Designing a nanobody against a DUF1878 family protein

The site on this DUF1878 family protein from Bacillaceae poses a mixed chemical problem. Acidic side chains sit among hydrophobic ones on a helical surface, beside a loop with exposed backbone groups. Covering nonpolar surface is generally favorable, but a carboxylate or amide that loses its water needs a new partner, so a binder has to balance the two.

All structures and binding outcomes here are computational predictions, and none has been measured experimentally.

Target sequence: MEKLKVNAMEGNSSMDEFIGRIEKIEYYQTLLLKMVEEDHMPFYQMVIKEQLSKEDVDEILSICEKLSIKLEEQKAEGLLVFTPLLIEFSKTIQFKMNVKDTVTAMLKQQMYTPLMEEFMKLLK

Starting nanobody: DVQLQESGGGLVQAGGSLRLSCAASGSTSGINGMGWWRQAPGKEREFVARINWIGSTKLADSVKGRFTISIDSAENTLALQMNRLKPEDTAVYYCFAAANRLYWGQGTQVTVSS

The predicted pose of the binder on its target:
């Protein structure tokens, strides 16, 4: 006497499967982050830990590029203090990440170094 | 240090296309992103497009849908495909590389005639 196997039709929510996949990806992300030394690429680690979007990162990079151009121009004009550039930077990022931590992380990662060095002078 | 060499500028009629290229040489391993800024006479430099080290791209609103940025990692060459050009796109286009600092090319003139 052969038993018929009942074909189970998938009746569960595809939303639950999708959520489970996202949770697995987030778990793997956490594990990968723990495998990285704390001072390795600290700006990118902050982006991950603060859960910044691509758009957030693009905005931060855009302001750094703009202000680096202004810094080069102002230095060529003989200016020595760049408080207005830091104010502009801070207004852009203050609701995304801590300003001093961001400058510190970018310096350690060697990003926009002339600009971040001037900012660090003002934040000390 | 990074050296950047632009090419591909020139004169084109409105509605036409141009492809700019930028070859990077020197200490290129530290580059976090590359892109283009432009400057029209009497105006400040204006962002055009960027591609970062993970391949994420951003374009200025004024060029979205018309310009495409890409990088050939085998040749270490950045490209800007410019379609449906308008007279307001007339400018000197500067390639940049973002690394420990910003590096700039010498610029290439793009002129769009009506």
């Amino acid at each position: 006497m052969e038993k018929l196997k009942v074909n189970a039709m998938e009746g569960n929510s595809s939303m639950d499967e999708f959520i489970g996949r996202i949770e697995k990806i987030e778990y793997y992300q956490t594990l990968l982050l723990k495998m990285v030394e704390e001072d390795h690429m600290p700006f990118y680690q902050m982006v991950i830990k603060e859960q910044l979007s691509k758009e957030d990162v693009d905005e931060i990079l855009s302001i750094c590029e703009k202000l680096s151009i202004k810094l080069e121009e102002q230095k060529a004009e003989g200016l020595l203090v760049f408080t207005p550039l830091l104010i502009e930077f801070s207004k852009t990022i203050q609701f995304k990440m801590n300003v001093k931590d961001t400058v510190t992380a970018m310096l350690k990662q060697q990003m926009y170094t002339p600009l971040m060095e001037e900012f660090m002078k003002l934040l000390k | 240090d990074v050296q950047l060499q632009e090419s591909g500028g020139g004169l084109v009629q409105a509605g036409g296309s141009l492809r700019l290229s930028c070859a990077a040489s020197g200490s290129t391993s530290g580059i976090n992103g590359m892109g283009w800024w432009r400057q029209a006479p009497g105006k400040e430099r204006e962002f055009v497009a960027r591609i970062n080290w993970i391949g994420s791209t951003k374009l200025a609103d004024s060029v979205k849908g018309r310009f495409t940025i890409s990088i050939d990692s085998a040749e270490n060459t950045l490209a800007l495909q410019m379609n449906r050009l308008k007279p307001e796109d007339t400018a000197v286009y500067y390639c940049f590389a973002a690394a420990n600092r910003l590096y700039w090319g010498q610029g290439t003139q793009v002129t769009v005639s009506s």

Numbering is sequential along each chain and follows no antibody scheme. Each round mutates the parent, the best nanobody so far, in its binding loops, CDR1 to CDR3. Mutations carry forward only when a variant becomes the new parent.

Round 1. In CDR2, Arg50 goes to Lys and Thr57 to Asp. Arg50 forms salt bridges with target Asp58 and Glu65 and a hydrogen bond to Ser62, while the Thr57 backbone bonds to target Lys54. The variant ranks worse. It has no reliable pose, but lysine may fail to reproduce arginine's branched bonding, and the acidic helix may repel aspartate.

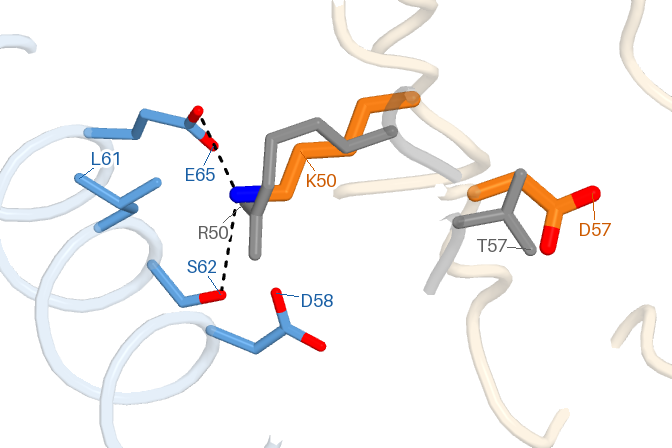
Arg50 to Lys and Thr57 to Asp near target Asp58, Ser62 and Glu65, with old side chains gray, new ones orange and target residues blue. Dashes in these pictures mark polar contacts in a single prediction; some don't hold up in repeat predictions, and the text doesn't count them.

Round 2. Arg50 to Leu changes the same salt-bridging residue, and Leu102 to Ile changes a CDR3 residue lying against target Glu65, Ser68 and Tyr112. The pair is predicted to impair binding. The new contacts are uncertain, though losing a positive charge beside two carboxylates is a plausible cause.

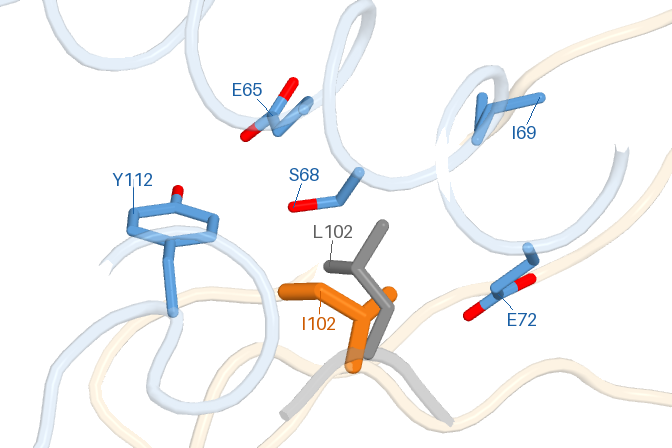
Leu102 to Ile, overlaid on the parent's pose, near target Glu65, Ser68 and Tyr112.

Round 3. Leu102 to Ile returns with Asn100 to Phe, at a CDR3 position whose backbone bonds to target Thr113. The ranking barely moves. Phe100 makes backbone bonds to target Tyr112 and Thr113 and touches Pro114, while Ile102 loses target Tyr112. Isoleucine seems tolerable, which points to Arg50 as the likelier loss in round 2.

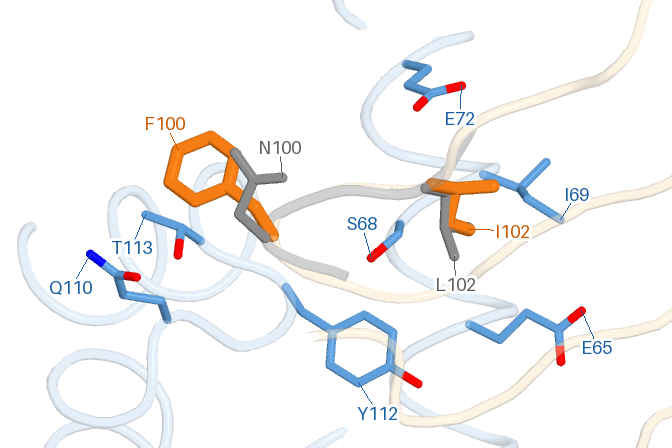
Asn100 to Phe and Leu102 to Ile near target Glu65, Ser68, Tyr112 and Thr113.

Round 4. Asn32 to Phe in CDR1 accompanies Arg101 to Lys in CDR3. Asn32 only grazes target Tyr44 and Met111, and Arg101 rests on target Pro114. This variant ranks far better and becomes the parent. Phe32 packs against target Met111 and Tyr112, Lys101 keeps the proline contact, and binder Asn100 gains backbone bonds to target Gln110 and Tyr112. The ring probably covers underused nonpolar surface, although neither mutation is tested alone.

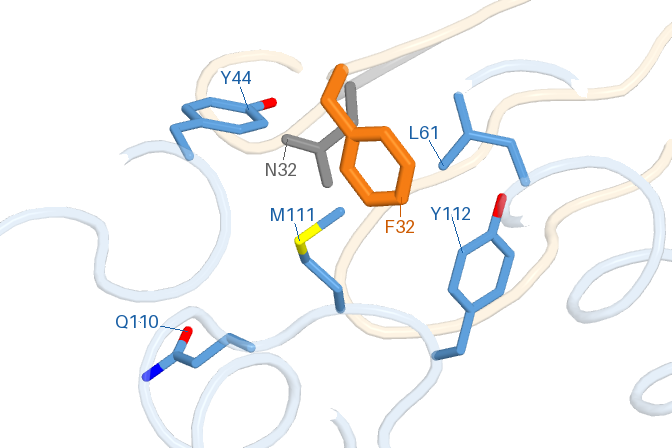
Asn32 to Phe near target Tyr44, Leu61, Met111 and Tyr112.

Round 5. The mutations are Lys58 to His in CDR2 and Asn100 to Gly. Binder Lys58 touches target Asp58, and Asn100 pairs with the target loop's backbone. Predicted binding is essentially unchanged. His58 hydrogen-bonds to target Asp58 and Gly100 preserves the pairing, while binder Ala98 and Ala99 lose their contacts with target Tyr112. Position 100 appears to bond mainly through its backbone.

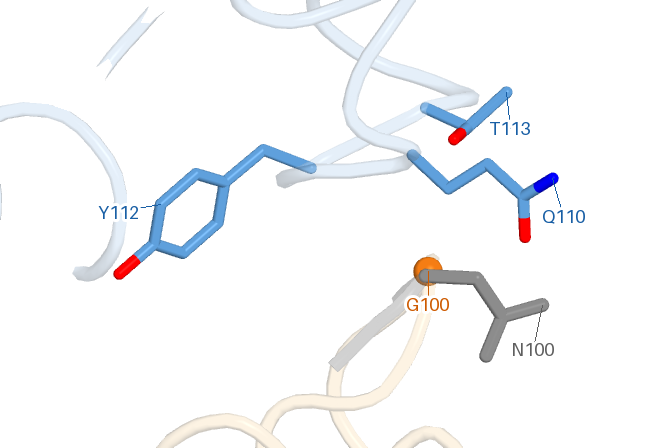
Asn100 to Gly beside target Gln110, Tyr112 and Thr113.

Round 6. Phe32 to Asn comes with Trp53 to Pro in CDR2. Phe32 covers target Met111 and Tyr112, and Trp53 leans on target Tyr44. The result ranks far worse, and modeling finds no dependable pose. Removing both rings probably costs packing, and proline may also distort CDR2.

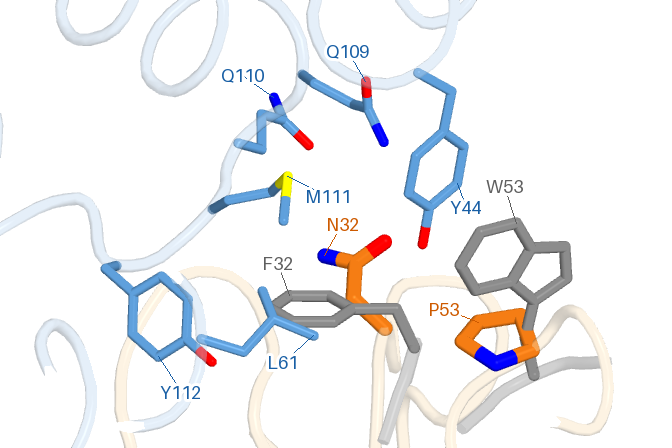
Phe32 to Asn and Trp53 to Pro near target Tyr44, Met111 and Tyr112.

Round 7. Phe32 to Tyr and, in CDR3, Ala98 to Asp alter two residues that touch target Tyr112. The variant ranks level with the parent. Tyr32 retains the ring's packing, reaches target Leu61 and bonds to the backbone of target Tyr112. Asp98 also bonds to that tyrosine but lies close to target Glu65, so repulsion may offset the gains.

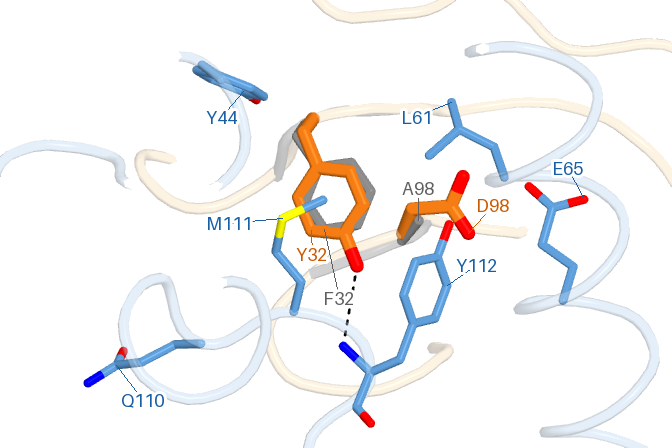
Phe32 to Tyr and Ala98 to Asp near target Leu61, Glu65 and Tyr112.

Round 8. Trp53 to Phe is paired with Phe96 to Tyr in CDR3. The old rings contact target Tyr44 and Glu65, respectively. Binding is predicted to improve, making this the new parent. Tyr96 and binder Trp37 now hydrogen-bond to target Glu65, while Phe53 has no lasting contact. Target Asp58 loses its bonds to binder Arg50 and gains one from binder Asn52. Better pairing of the glutamate is a likely benefit, though the two mutations cannot be separated.

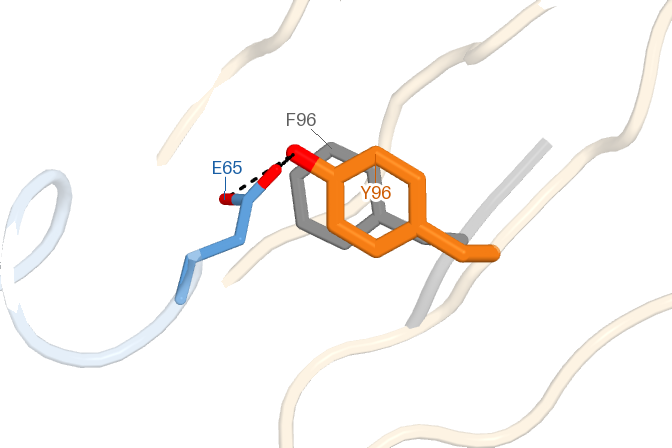
Phe96 to Tyr beside target Glu65.

Round 9. Phe32, now against target Leu61, Met111 and Tyr112, goes to Ser, and Tyr96, bonded to target Glu65, returns to Phe. A large loss in predicted binding follows, with no trustworthy pose. Since earlier parents accommodate Phe96, losing the ring at 32 is probably the greater cost.

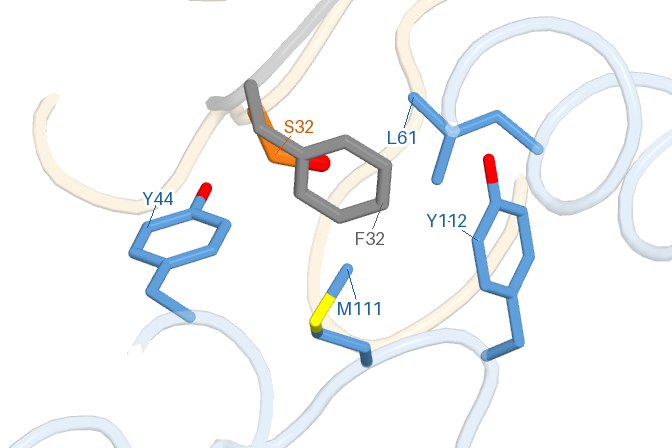
Phe32 to Ser near target Leu61, Met111 and Tyr112.

Round 10. Ile54 to Trp in CDR2 joins Ala98 to Trp. Ile54 nestles against target Tyr44, Val57 and Leu61, and Ala98 against target Tyr112. The design ranks much worse. Both tryptophans keep those partners, and Trp98 even bonds to target Glu65, but binder Phe32, Ser56 and Ala99 each lose a contact. The added bulk may displace its neighbors.

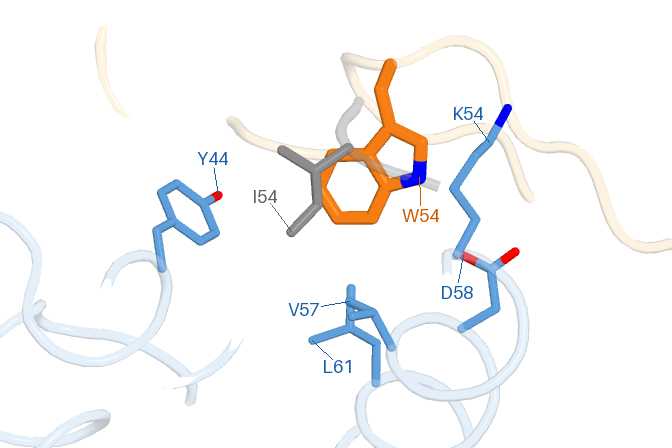
Ile54 to Trp near target Tyr44, Val57 and Leu61.

Round 11. Arg50 to Val is combined with Ala99 to Asp in CDR3. Arg50 engages target Ser62 and Glu65, and Ala99 shares a backbone bond with target Tyr112. These mutations are predicted to impair binding severely. No clear pose emerges, but removing a cation and adding an anion plausibly suits this acidic site poorly.

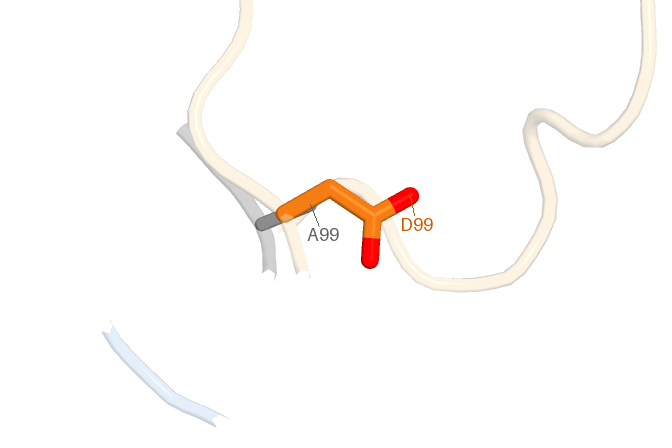
Ala99 to Asp, with no target residue close enough to draw.

Round 12. Ala98 to Gly and Ala99 to Leu replace neighbors that meet target Tyr112 through packing and a backbone bond, respectively. The variant ranks far worse. Gly98 makes no stable contact, Leu99 only brushes the target loop, and binder Ile54 leaves its hydrophobic patch. A change in CDR3 may thus shift the whole nanobody.

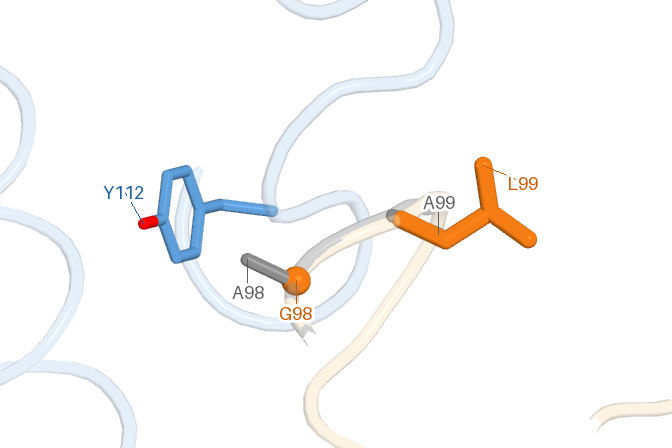
Ala98 to Gly and Ala99 to Leu beside target Tyr112.

Round 13. Ser56 to Leu in CDR2 comes with Leu102 to Val. Ser56 bonds to target Asp58 through both backbone and hydroxyl, and Leu102 touches target Ser68 and Tyr112. Predicted binding is greatly impaired, and the pose is unresolved. Leucine cannot replace the hydroxyl's bond, and valine may be too short to keep the packing.

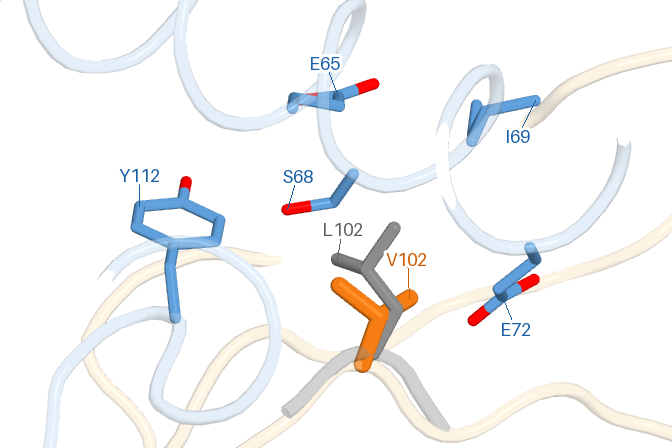
Leu102 to Val, overlaid on the parent's pose, near target Ser68 and Tyr112.

Round 14. Phe32 to Met accompanies Gly55 to Trp in CDR2. Phe32 spans target Leu61, Met111 and Tyr112, whereas Gly55 scarcely reaches target Lys54 and Asp58. The pair ranks worse. Met32 holds the loop but loses target Leu61, and Trp55 finds no steady partner. Binder Trp37 and Arg50 also lose their bonds to target Glu65, which may contribute.

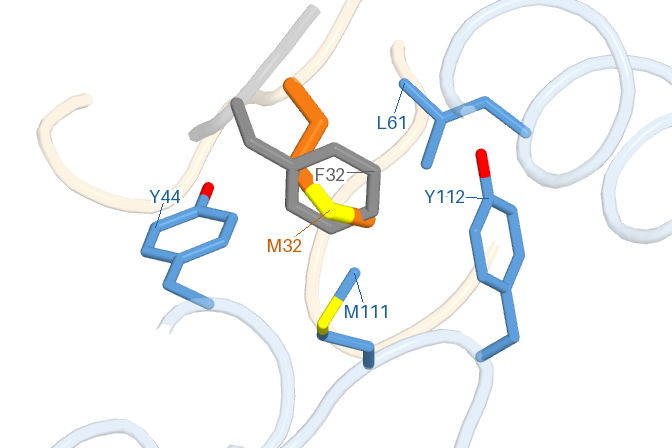
Phe32 to Met near target Leu61, Met111 and Tyr112.

Round 15. Gly55 to Lys changes that same peripheral residue, and Ala99 to Val changes the backbone partner of target Tyr112. The ranking is far worse. Neither new residue engages the target firmly, and binder Ile54 again leaves its patch. The resemblance to round 12 suggests that a larger side chain at 99 disturbs the fit.

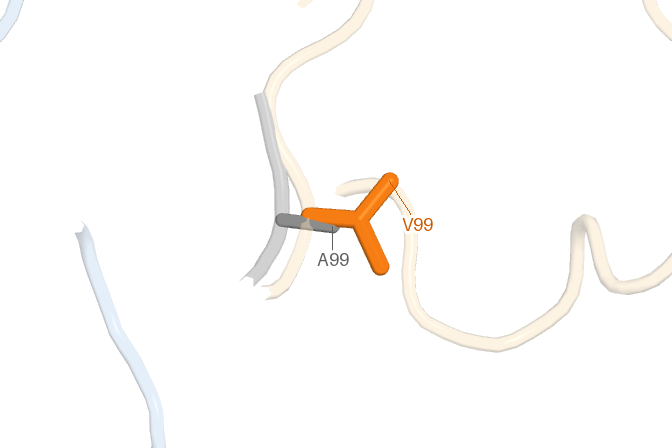
Ala99 to Val, with no target residue near enough to show.

Round 16. Phe32 to Tyr is tried with Asn100 to Ser. Phe32 lies on target Leu61, Met111 and Tyr112, and Asn100 bonds to target Gln110, Tyr112 and Thr113. The combination is predicted to impair binding sharply. Tyr32 gains a bond to the target backbone, but these positions lose target Leu61 and Gln110, and binder Trp37 loses target Glu65. Tyr32 and other residues at 100 appear harmless when tried on earlier parents, so the contacts do not fully explain this drop.

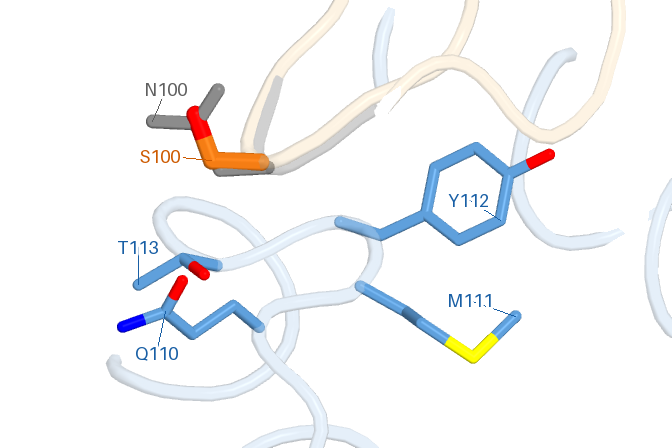
Asn100 to Ser beside target Gln110, Tyr112 and Thr113.

Round 17. Arg50 to Asn replaces the partner of target Ser62 and Glu65, and Ile54 to Tyr replaces that of target Tyr44, Val57 and Leu61. This variant ranks worse. Asn50 hardly reaches the glutamate, and Tyr54 retains only target Tyr44. Lost charge pairing and reduced packing may both matter.

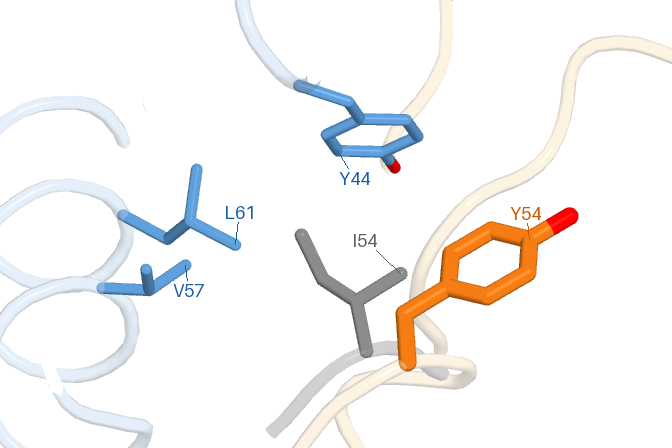
Ile54 to Tyr near target Tyr44, Val57 and Leu61.

The best design overall comes from round 8 and carries Asn32 to Phe, Trp53 to Phe, Phe96 to Tyr and Arg101 to Lys. It ranks far better than the start, and its interface is predicted with moderate confidence.

Final nanobody: DVQLQESGGGLVQAGGSLRLSCAASGSTSGIFGMGWWRQAPGKEREFVARINFIGSTKLADSVKGRFTISIDSAENTLALQMNRLKPEDTAVYYCYAAANKLYWGQGTQVTVSS

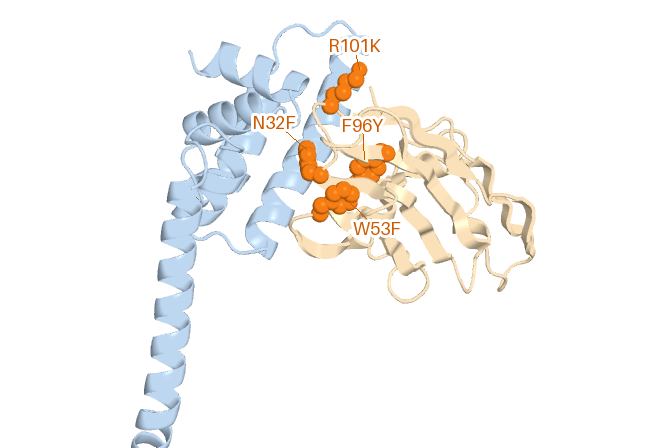
The final complex, with the target pale blue, the binder pale orange and side chains that differ from the start as orange spheres.

Because the mutations come in pairs, preferences at single positions remain inferences. For the target's nonpolar surface, the predictions favor phenylalanine at binder position 32, against target Leu61, Met111 and Tyr112, and a compact aliphatic residue such as Ile54 against target Tyr44, Val57 and Leu61. For its acids, they favor hydrogen-bond donors: binder Arg50, Trp37 and Tyr96 around target Glu65, and binder Asn52 and Ser56 at target Asp58. Along the target loop, they favor alanines at binder positions 98 and 99, backbone pairing through Asn100, and packing by Leu102. They argue against replacing Arg50, placing a small polar residue at 32, enlarging Ala99, or introducing bulky aromatics at 54 and 98.